Engineer: The target is a NIPSNAP domain-containing protein, and the site spans helices, strands and loops. Our binder is an antibody Fv.

Target: MIHQLRIYEIFEHNKSAFHARFRDHAQRIMRKYGFEIVSMWEANSSQRTEFVYLLTWPDEVTKNAAWAKFMADEEWKEIKRVTSAEHGDLVGSIEDRVLVPTDYSPAFPGSS

Starting design: VH: EVTLKESGPALVKPTQTLTLTCTFSGFSVSTSMMGFGWIRQPPGKALEWLANIYYYDEKVYNPSLKNRLTISKDTSKNQVVLTMTNMDPVDTATYYCARVLWGSFGVWGQGTMVTVSS VL: DIQMTQSPSSLSASVGDRVTITCLASEDISALLAWYQQKPGKAPKLLIYAASNLQSGVPSRFSGSGSGTDYTLTISSLQPEDFATYYCQQGDLDIFTFGGGTKVEIK

In silico complex, binder last:
Amino acid sequence: MIHQLRIYEIFEHNKSAFHARFRDHAQRIMRKYGFEIVSMWEANSSQRTEFVYLLTWPDEVTKNAAWAKFMADEEWKEIKRVTSAEHGDLVGSIEDRVLVPTDYSPAFPGSS
Amino acid sequence: EVTLKESGPALVKPTQTLTLTCTFSGFSVSTSMMGFGWIRQPPGKALEWLANIYYYDEKVYNPSLKNRLTISKDTSKNQVVLTMTNMDPVDTATYYCARVLWGSFGVWGQGTMVTVSS
Amino acid sequence: DIQMTQSPSSLSASVGDRVTITCLASEDISALLAWYQQKPGKAPKLLIYAASNLQSGVPSRFSGSGSGTDYTLTISSLQPEDFATYYCQQGDLDIFTFGGGTKVEIK
């Protein structure tokens, strides 16, 4: 079992459109390809606003296959095109980290 | 540890609506983070998936039964509810609820037998 | 809909035999394939998830392999308690499909 931490730069002037896209479309389409979102947060620093979410995967092979299918999904591509045309870019830089539990990491609730 | 138990009528008449409740207990990931599903099995036959419900109230139905199924959850009662309209004798089966993760059902209830007859 | 063709529909084998059961998907399911064991009168039990990951508490004689459309469950040394029906199930594209099952009988 592995985790994947995703950190998106988002922008104050259009973050409501970002949240609407993620809430109403991205989550549903990700589910089709086996994505399991543990939780999601907004974070702020003096430098930028961020959207942070944590994924859980059985292994890296499953993760890579799911991401490839999600990024190729025709509905998702169209939603990104339309929202970008209407609102500009909703996402800036992206940080991505694969996390492996330590031997002393407590189990997530419900991960039996 | 999550455990699941199905409840509902053992006997339903043709054309009636079946309502099944899955009650889960034990630790859950605020239960809103996990998916739950319903699966049925006619006597002596293969398993058939019916519906899933997920954290953000996303619902997915077996396309062949979509017009007859409704799934909902009440996390305050730790319950998932399935309704199936216009029951027919071919719908006689054991009905299971289960927890879904990574496209698989890791924890199952014991099942409840539902007979549809006049 | 993705269709799952499971074979054989039944088999008979001796204790200690190596047993293989196959599932063919009608299209690539990205290794989102599970295997279940069901004993008479009981709920199914998850054995393997994501094609090759052994569920906690399942004996190591069970293993899964495959990718794309072709998947296999292997029991390396059949035991008397392995008498059961086995099902594969795909979970790709949010539509879940079970195979027809394989009944394993012990000689």

How should I read the results?

Analyst: Every verdict on binding comes from scoring a predicted interface, so structures and outcomes alike are computed, not measured. Numbering is sequential along each chain. Binder residues are marked heavy-chain or light-chain, and the rest are the target's.

Engineer: What does heavy-chain R99S + light-chain L93Y do to the starting design?

Analyst: By the model, it is about as likely to bind, so the start remains the current lead. Heavy-chain Ser99 gives up arginine's hydrogen bonds to Ser112 and the Gly110 backbone. Light-chain Tyr93 loses leucine's backbone hydrogen bond with Lys32 and its packing against Tyr33, only grazing Lys32 and Lys69. The contacts don't explain why these losses are tolerated.

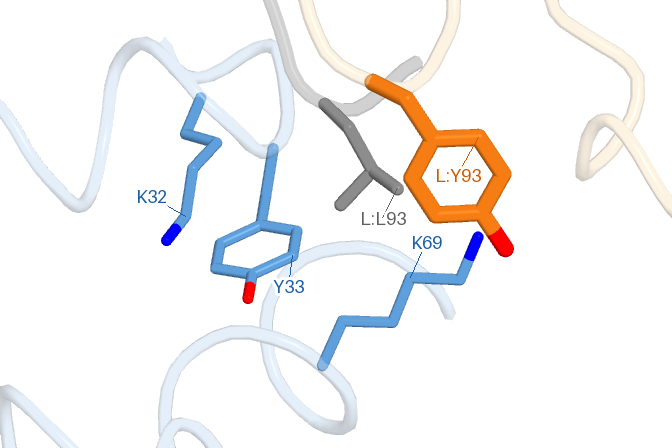
Light-chain L93Y beside target Lys32, Tyr33 and Lys69, with the old side chain gray, the new one orange and target residues blue. Throughout, dashed lines are the polar contacts of just the one model drawn; only those that persist from model to model count as bonds in the text.

Engineer: And light-chain N53H?

Analyst: The predicted chance of binding hardly moves, and the lead stays. In CDR-L2, histidine keeps asparagine's hydrogen bond to Asp59 and adds contact with Pro58, while heavy-chain Glu58 leaves Arg28. Either polar side chain seems to serve this target loop.

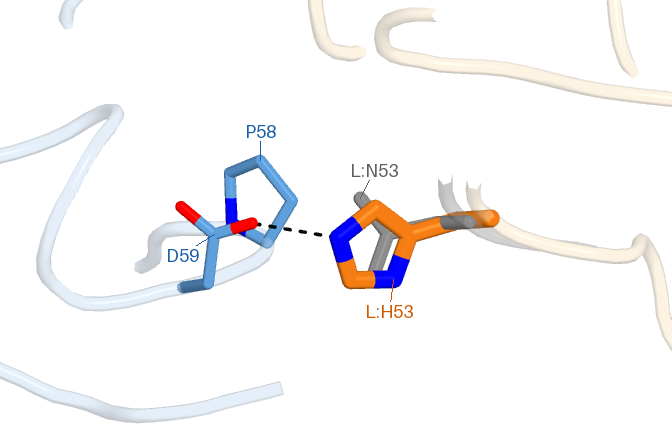
Light-chain N53H with target Pro58 and Asp59.

Engineer: What about heavy-chain L101N + light-chain S30Y?

Analyst: That design is less likely to bind, by the model, and is dropped. In the lead, heavy-chain Leu101 rests against Glu36 and light-chain Ser30 hydrogen-bonds to Lys69. The mutations may disturb either contact, but there is no reliable pose to show which.

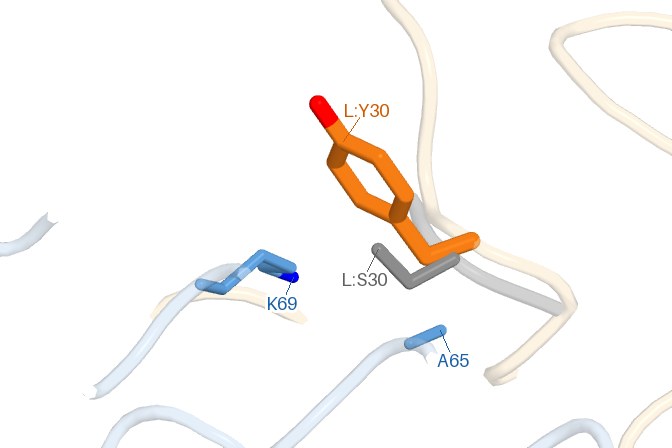
Light-chain S30Y with target Ala65 and Lys69.

Engineer: How does heavy-chain W102M + light-chain D28M fare?

Analyst: The model finds it far less likely to bind and cannot place it confidently. Heavy-chain Trp102, in CDR-H3, lies against Met1, Glu36, Thr56, Trp57 and Pro58. It also hydrogen-bonds to the Thr56 backbone and, through its own backbone, to Glu36. Methionine lacks the broad ring and its hydrogen-bond donor. Since light-chain Asp28 has no stable contact in this lead, I suspect the tryptophan's loss, though the pair doesn't isolate it.

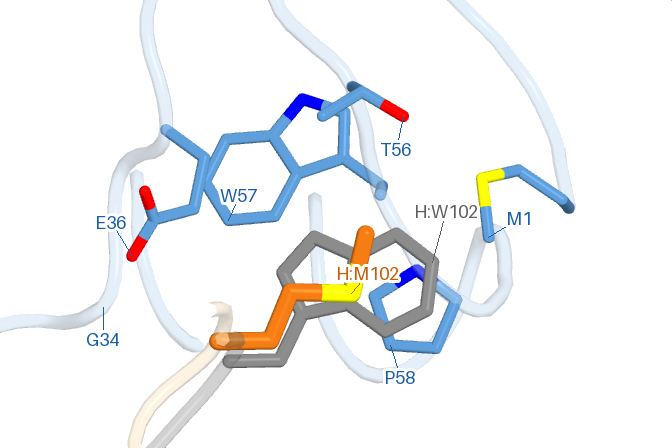
Heavy-chain W102M with target Met1, Glu36, Thr56, Trp57 and Pro58.

Engineer: What happens with heavy-chain R99L + light-chain D92F?

Analyst: It is far more likely to bind, by the model, and becomes the current lead. Heavy-chain Leu99 loses the bonds to Gly110 and Ser112. In CDR-L3, light-chain Phe92 trades a salt bridge with Lys69 for packing against Tyr33. Light-chain Leu32 now meets Tyr33 too, and light-chain Asp28 takes over the salt bridge as light-chain Ser30 loses its hydrogen bond. Covering Tyr33 while keeping Lys69 paired may explain the gain, but this design alone can't separate the two mutations.

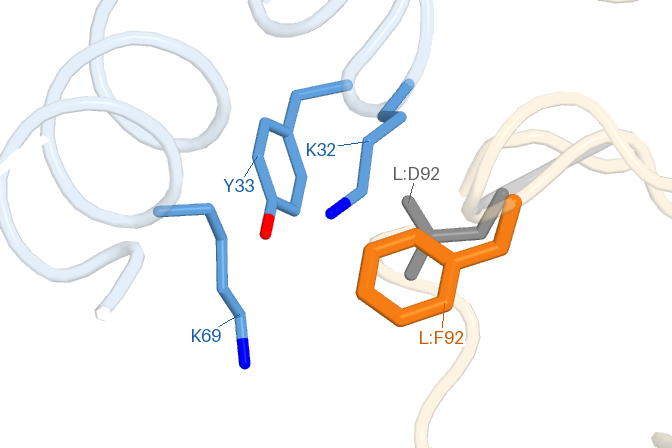
Light-chain D92F with target Lys32, Tyr33 and Lys69.

Engineer: And light-chain F92E on that lead?

Analyst: Binding becomes less likely in the prediction, so phenylalanine stays. Glutamate forms a salt bridge with Lys69, and light-chain Ser30 regains its hydrogen bond, but the ring contact with Tyr33 goes. This single mutation suggests that aromatic packing is worth more here than a charge pair.

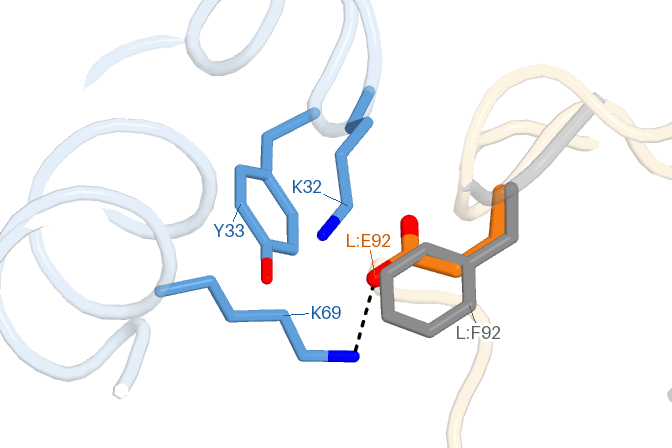
Light-chain F92E with target Lys32, Tyr33 and Lys69.

Engineer: What about light-chain A31L?

Analyst: The model rates it more likely to bind, making it the current lead. Alanine at this CDR-L1 position has no lasting contact, whereas leucine reaches Val61 on a target helix, plausibly burying more hydrophobic surface. Light-chain Ser30 and Phe92 also settle against Lys69, and light-chain Gln55 gains a hydrogen bond to the Ser112 backbone.

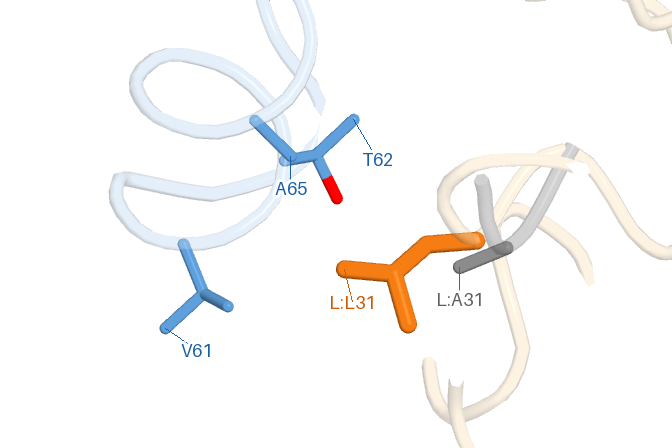
Light-chain A31L with target Val61, Thr62 and Ala65.

Engineer: How does heavy-chain M33N + L99R compare?

Analyst: It is about as likely to bind, by the model, so the lead holds. In CDR-H1, heavy-chain Asn33 keeps methionine's contact with Val38 and swaps those with Thr56 and Phe108 for a hydrogen bond to the Ile37 backbone. Heavy-chain Arg99 bonds to the backbones of Gly110 and Ser112, while light-chain Gln55 lets go of Ser112. The gains and losses may cancel.

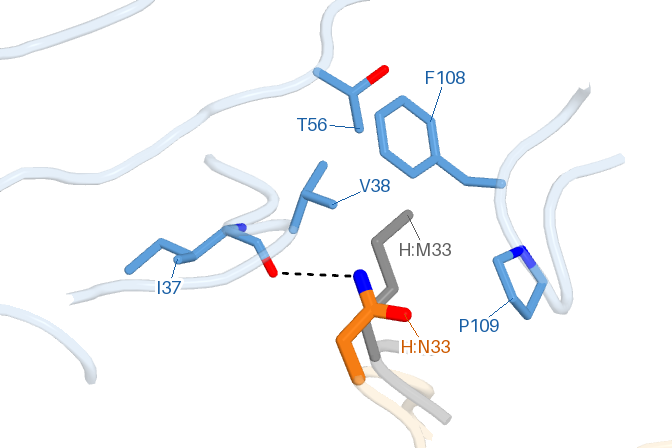
Heavy-chain M33N with target Ile37, Val38, Thr56 and Phe108.

Engineer: And light-chain S30Y + F92Q?

Analyst: This pair is predicted to be far less likely to bind. Light-chain Tyr30 adds a hydrogen bond to Lys69, but light-chain Gln92 only brushes Tyr33 and Lys69, where phenylalanine packs. The salt bridge from light-chain Asp28 also disappears. Losing the phenylalanine ring probably hurts again, and the bulky tyrosine may contribute.

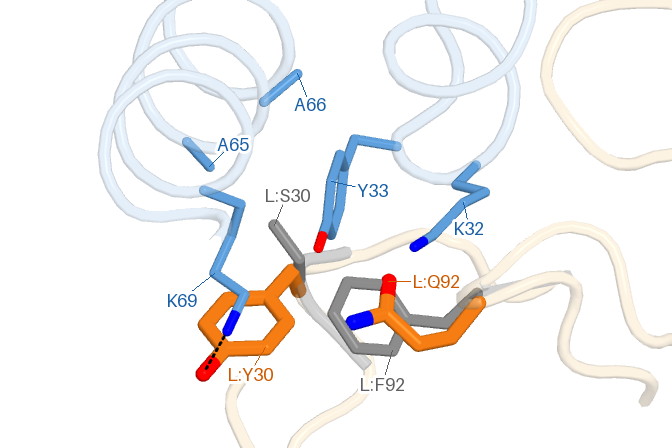
Light-chain S30Y + F92Q with target Lys32, Tyr33, Ala65 and Lys69.

Engineer: What does light-chain S30D + Q55N do?

Analyst: It leaves the antibody less likely to bind, by the model. Light-chain Asp30 touches Ala65 as well as Lys69, but forms no salt bridge, and light-chain Phe92 loses Lys69. Light-chain Asn55, one carbon shorter than glutamine, no longer reaches Ser112. Either mutation could be responsible.

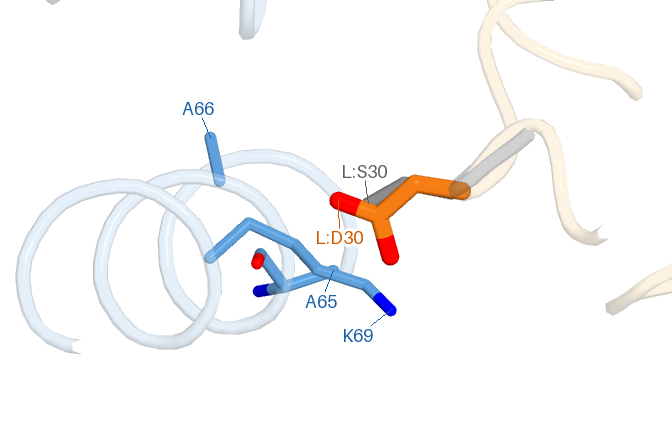
Light-chain S30D with target Ala65, Ala66 and Lys69.

Engineer: How about light-chain S30N + L32Y + Q55S + G91W?

Analyst: Modelled binding is far less likely. Light-chain Asn30 still meets Lys69, light-chain Tyr32 bonds to the Tyr33 backbone, and light-chain Trp91 reaches Gly34, while light-chain Ser55 loses Ser112. Their neighbours suffer: light-chain Asp28, Leu31 and Phe92 part from target Lys69, Val61 and Tyr33, respectively. The added bulk may displace a surface that already fits.

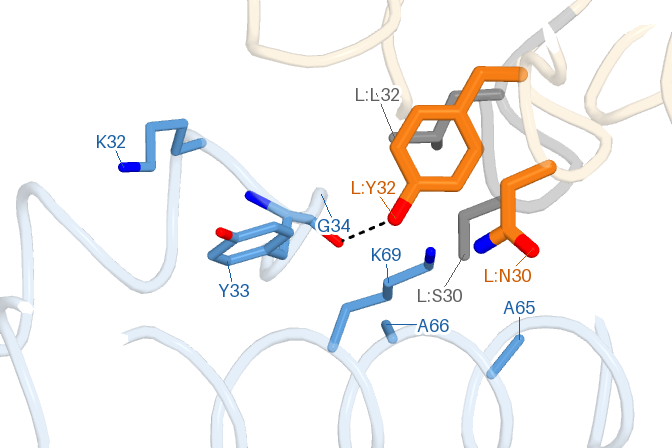
Light-chain S30N + L32Y with target Tyr33, Gly34, Ala65 and Lys69.

Engineer: And heavy-chain Y54E + light-chain D28E?

Analyst: By the model, that one is less likely to bind. In CDR-H2, heavy-chain Glu54 keeps tyrosine's contact with Arg31 and adds a salt bridge, but light-chain Asp94 leaves that arginine. Light-chain Glu28 loses the Lys69 salt bridge despite keeping its charge, which suggests that side-chain length matters. The two mutations' effects can't be separated.

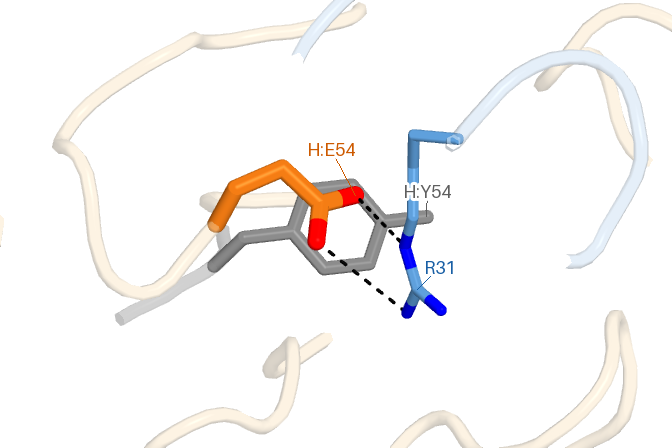
Heavy-chain Y54E with target Arg31.

Engineer: What comes of heavy-chain Y56W + light-chain D28Y?

Analyst: It also comes out less likely to bind in the model. Heavy-chain Trp56 keeps the Gln27 contact and extends to Met40. Light-chain Tyr28 lies against Lys69 but cannot pair with its charge, and light-chain Ser30 and Leu31 lose target Lys69 and Val61. The disruption of CDR-L1 may outweigh the new packing.

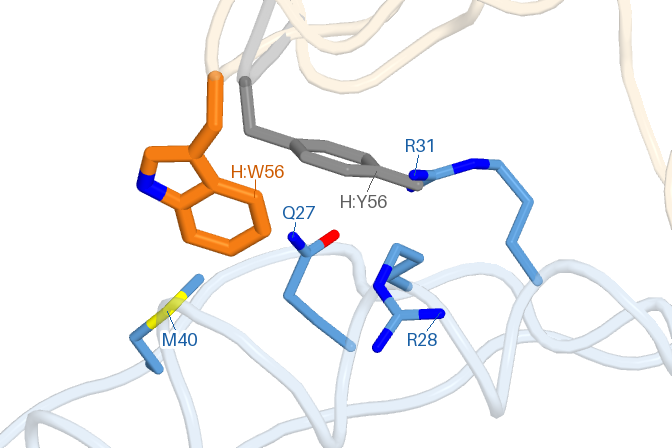
Heavy-chain Y56W with target Gln27, Arg28, Arg31 and Met40.

Engineer: What about heavy-chain Y56T + light-chain A50V + F92L + L93I?

Analyst: The prediction is that it's far less likely to bind, with no dependable pose. In the lead, heavy-chain Tyr56 meets Gln27, light-chain Ala50 sits against Pro58, and light-chain Phe92 and Leu93 cover Tyr33. The light-chain mutations all stay hydrophobic, so shape may matter, but no single one can be blamed.

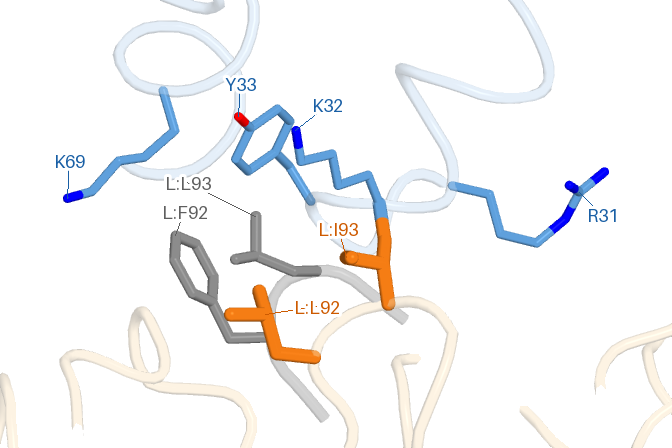
Light-chain F92L + L93I with target Arg31, Lys32, Tyr33 and Lys69.

Engineer: And heavy-chain M34L + W102K + light-chain L32F + D94M?

Analyst: Far less likely to bind, by the model, so the lead is still the design that added light-chain A31L. There, heavy-chain Met34 touches Gly110, light-chain Leu32 touches Tyr33 and Gly34, and light-chain Asp94 touches Arg31. The new pose is too uncertain to read. Replacing heavy-chain Trp102 with a flexible, charged lysine is a plausible cause, though the other mutations may share in it.

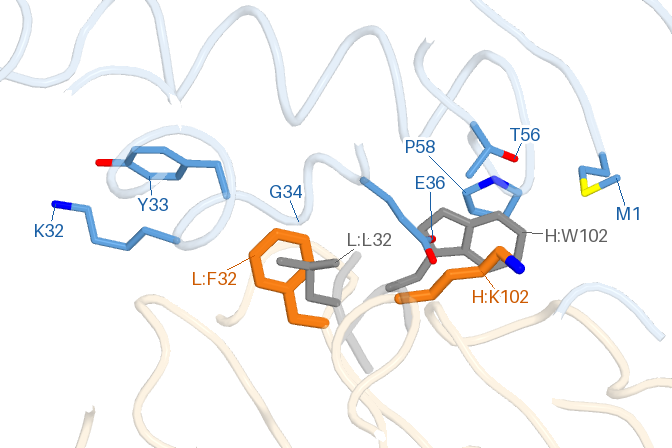
Heavy-chain W102K + light-chain L32F with target Met1, Tyr33, Gly34, Glu36, Thr56 and Pro58.

Engineer: How does heavy-chain M33N + Y56D + L99R + light-chain D94N fare?

Analyst: This design is more likely to bind, by the model, and becomes the current lead. Heavy-chain Asp56 exchanges packing against Gln27 for a salt bridge with Arg31, and heavy-chain Glu58 forms one too. Light-chain Asn94 stays against Arg31. Heavy-chain Asn33 and Arg99 bond to the backbones of target Ile37 and Gly110, while light-chain Gln55 loses Ser112. Because heavy-chain M33N + L99R makes little difference by itself, I infer that the other mutations matter, perhaps through the charge pairing around Arg31, though neither is isolated.

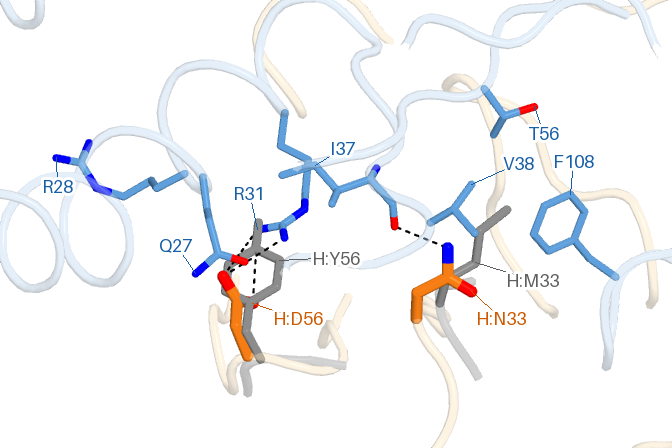
Heavy-chain M33N + Y56D with target Gln27, Arg31, Ile37 and Val38.

Engineer: What does heavy-chain N33R + G103A do?

Analyst: Binding is about equally likely in the prediction, and the lead stands. Heavy-chain Arg33 loses the Ile37 hydrogen bond and only skims Val38. Heavy-chain Ala103, like the glycine it replaces, makes no persistent contact. The bond to Ile37 therefore looks dispensable.

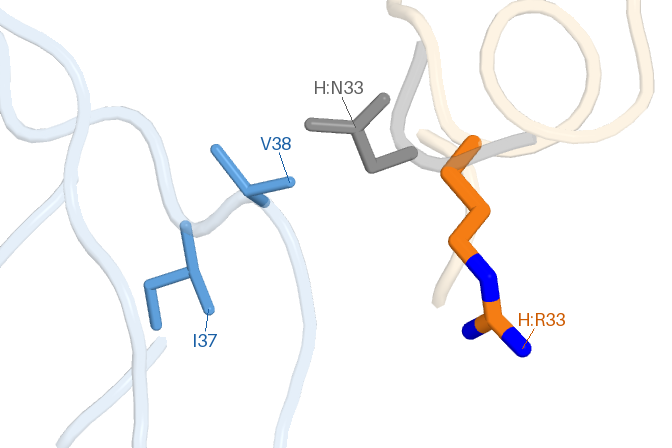
Heavy-chain N33R with target Ile37 and Val38.

Engineer: Which design ranks highest overall?

Analyst: The current lead, which the model finds far more likely to bind than the start and places with confidence. It carries heavy-chain M33N + Y56D + light-chain A31L + D92F + D94N, with heavy-chain Arg99 back as it began.

Its sequence: VH: EVTLKESGPALVKPTQTLTLTCTFSGFSVSTSNMGFGWIRQPPGKALEWLANIYYDDEKVYNPSLKNRLTISKDTSKNQVVLTMTNMDPVDTATYYCARVLWGSFGVWGQGTMVTVSS VL: DIQMTQSPSSLSASVGDRVTITCLASEDISLLLAWYQQKPGKAPKLLIYAASNLQSGVPSRFSGSGSGTDYTLTISSLQPEDFATYYCQQGFLNIFTFGGGTKVEIK

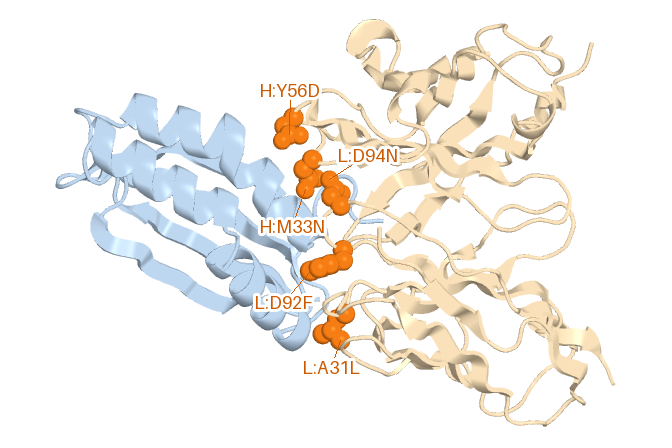
The whole final complex, with the target pale blue, the binder pale orange and side chains that differ from the start as orange spheres.

Engineer: So what does this target want from a binder?

Analyst: The predictions favor aromatic and hydrophobic packing: heavy-chain Trp102 among Met1, Glu36 and Thr56 through Pro58, light-chain Phe92 against Tyr33 with light-chain Leu32 and Leu93 alongside, and light-chain Leu31 on Val61. The evidence is most direct for light-chain Phe92 and Leu31, where single mutations isolate the effect. The favored design also sets acids opposite the target's basic helix residues, with light-chain Asp28 at Lys69 and heavy-chain Asp56 and Glu58 at Arg31. Heavy-chain positions 33 and 99 and light-chain position 53 appear tolerant.

The predictions disfavor designs that replace heavy-chain Trp102 or light-chain Phe92 or Asp28, or that put large rings at light-chain positions 30, 32 or 91, though most of that evidence comes from combined mutations. In these models, a new salt bridge or hydrogen bond doesn't pay when it costs the aromatic packing against Tyr33.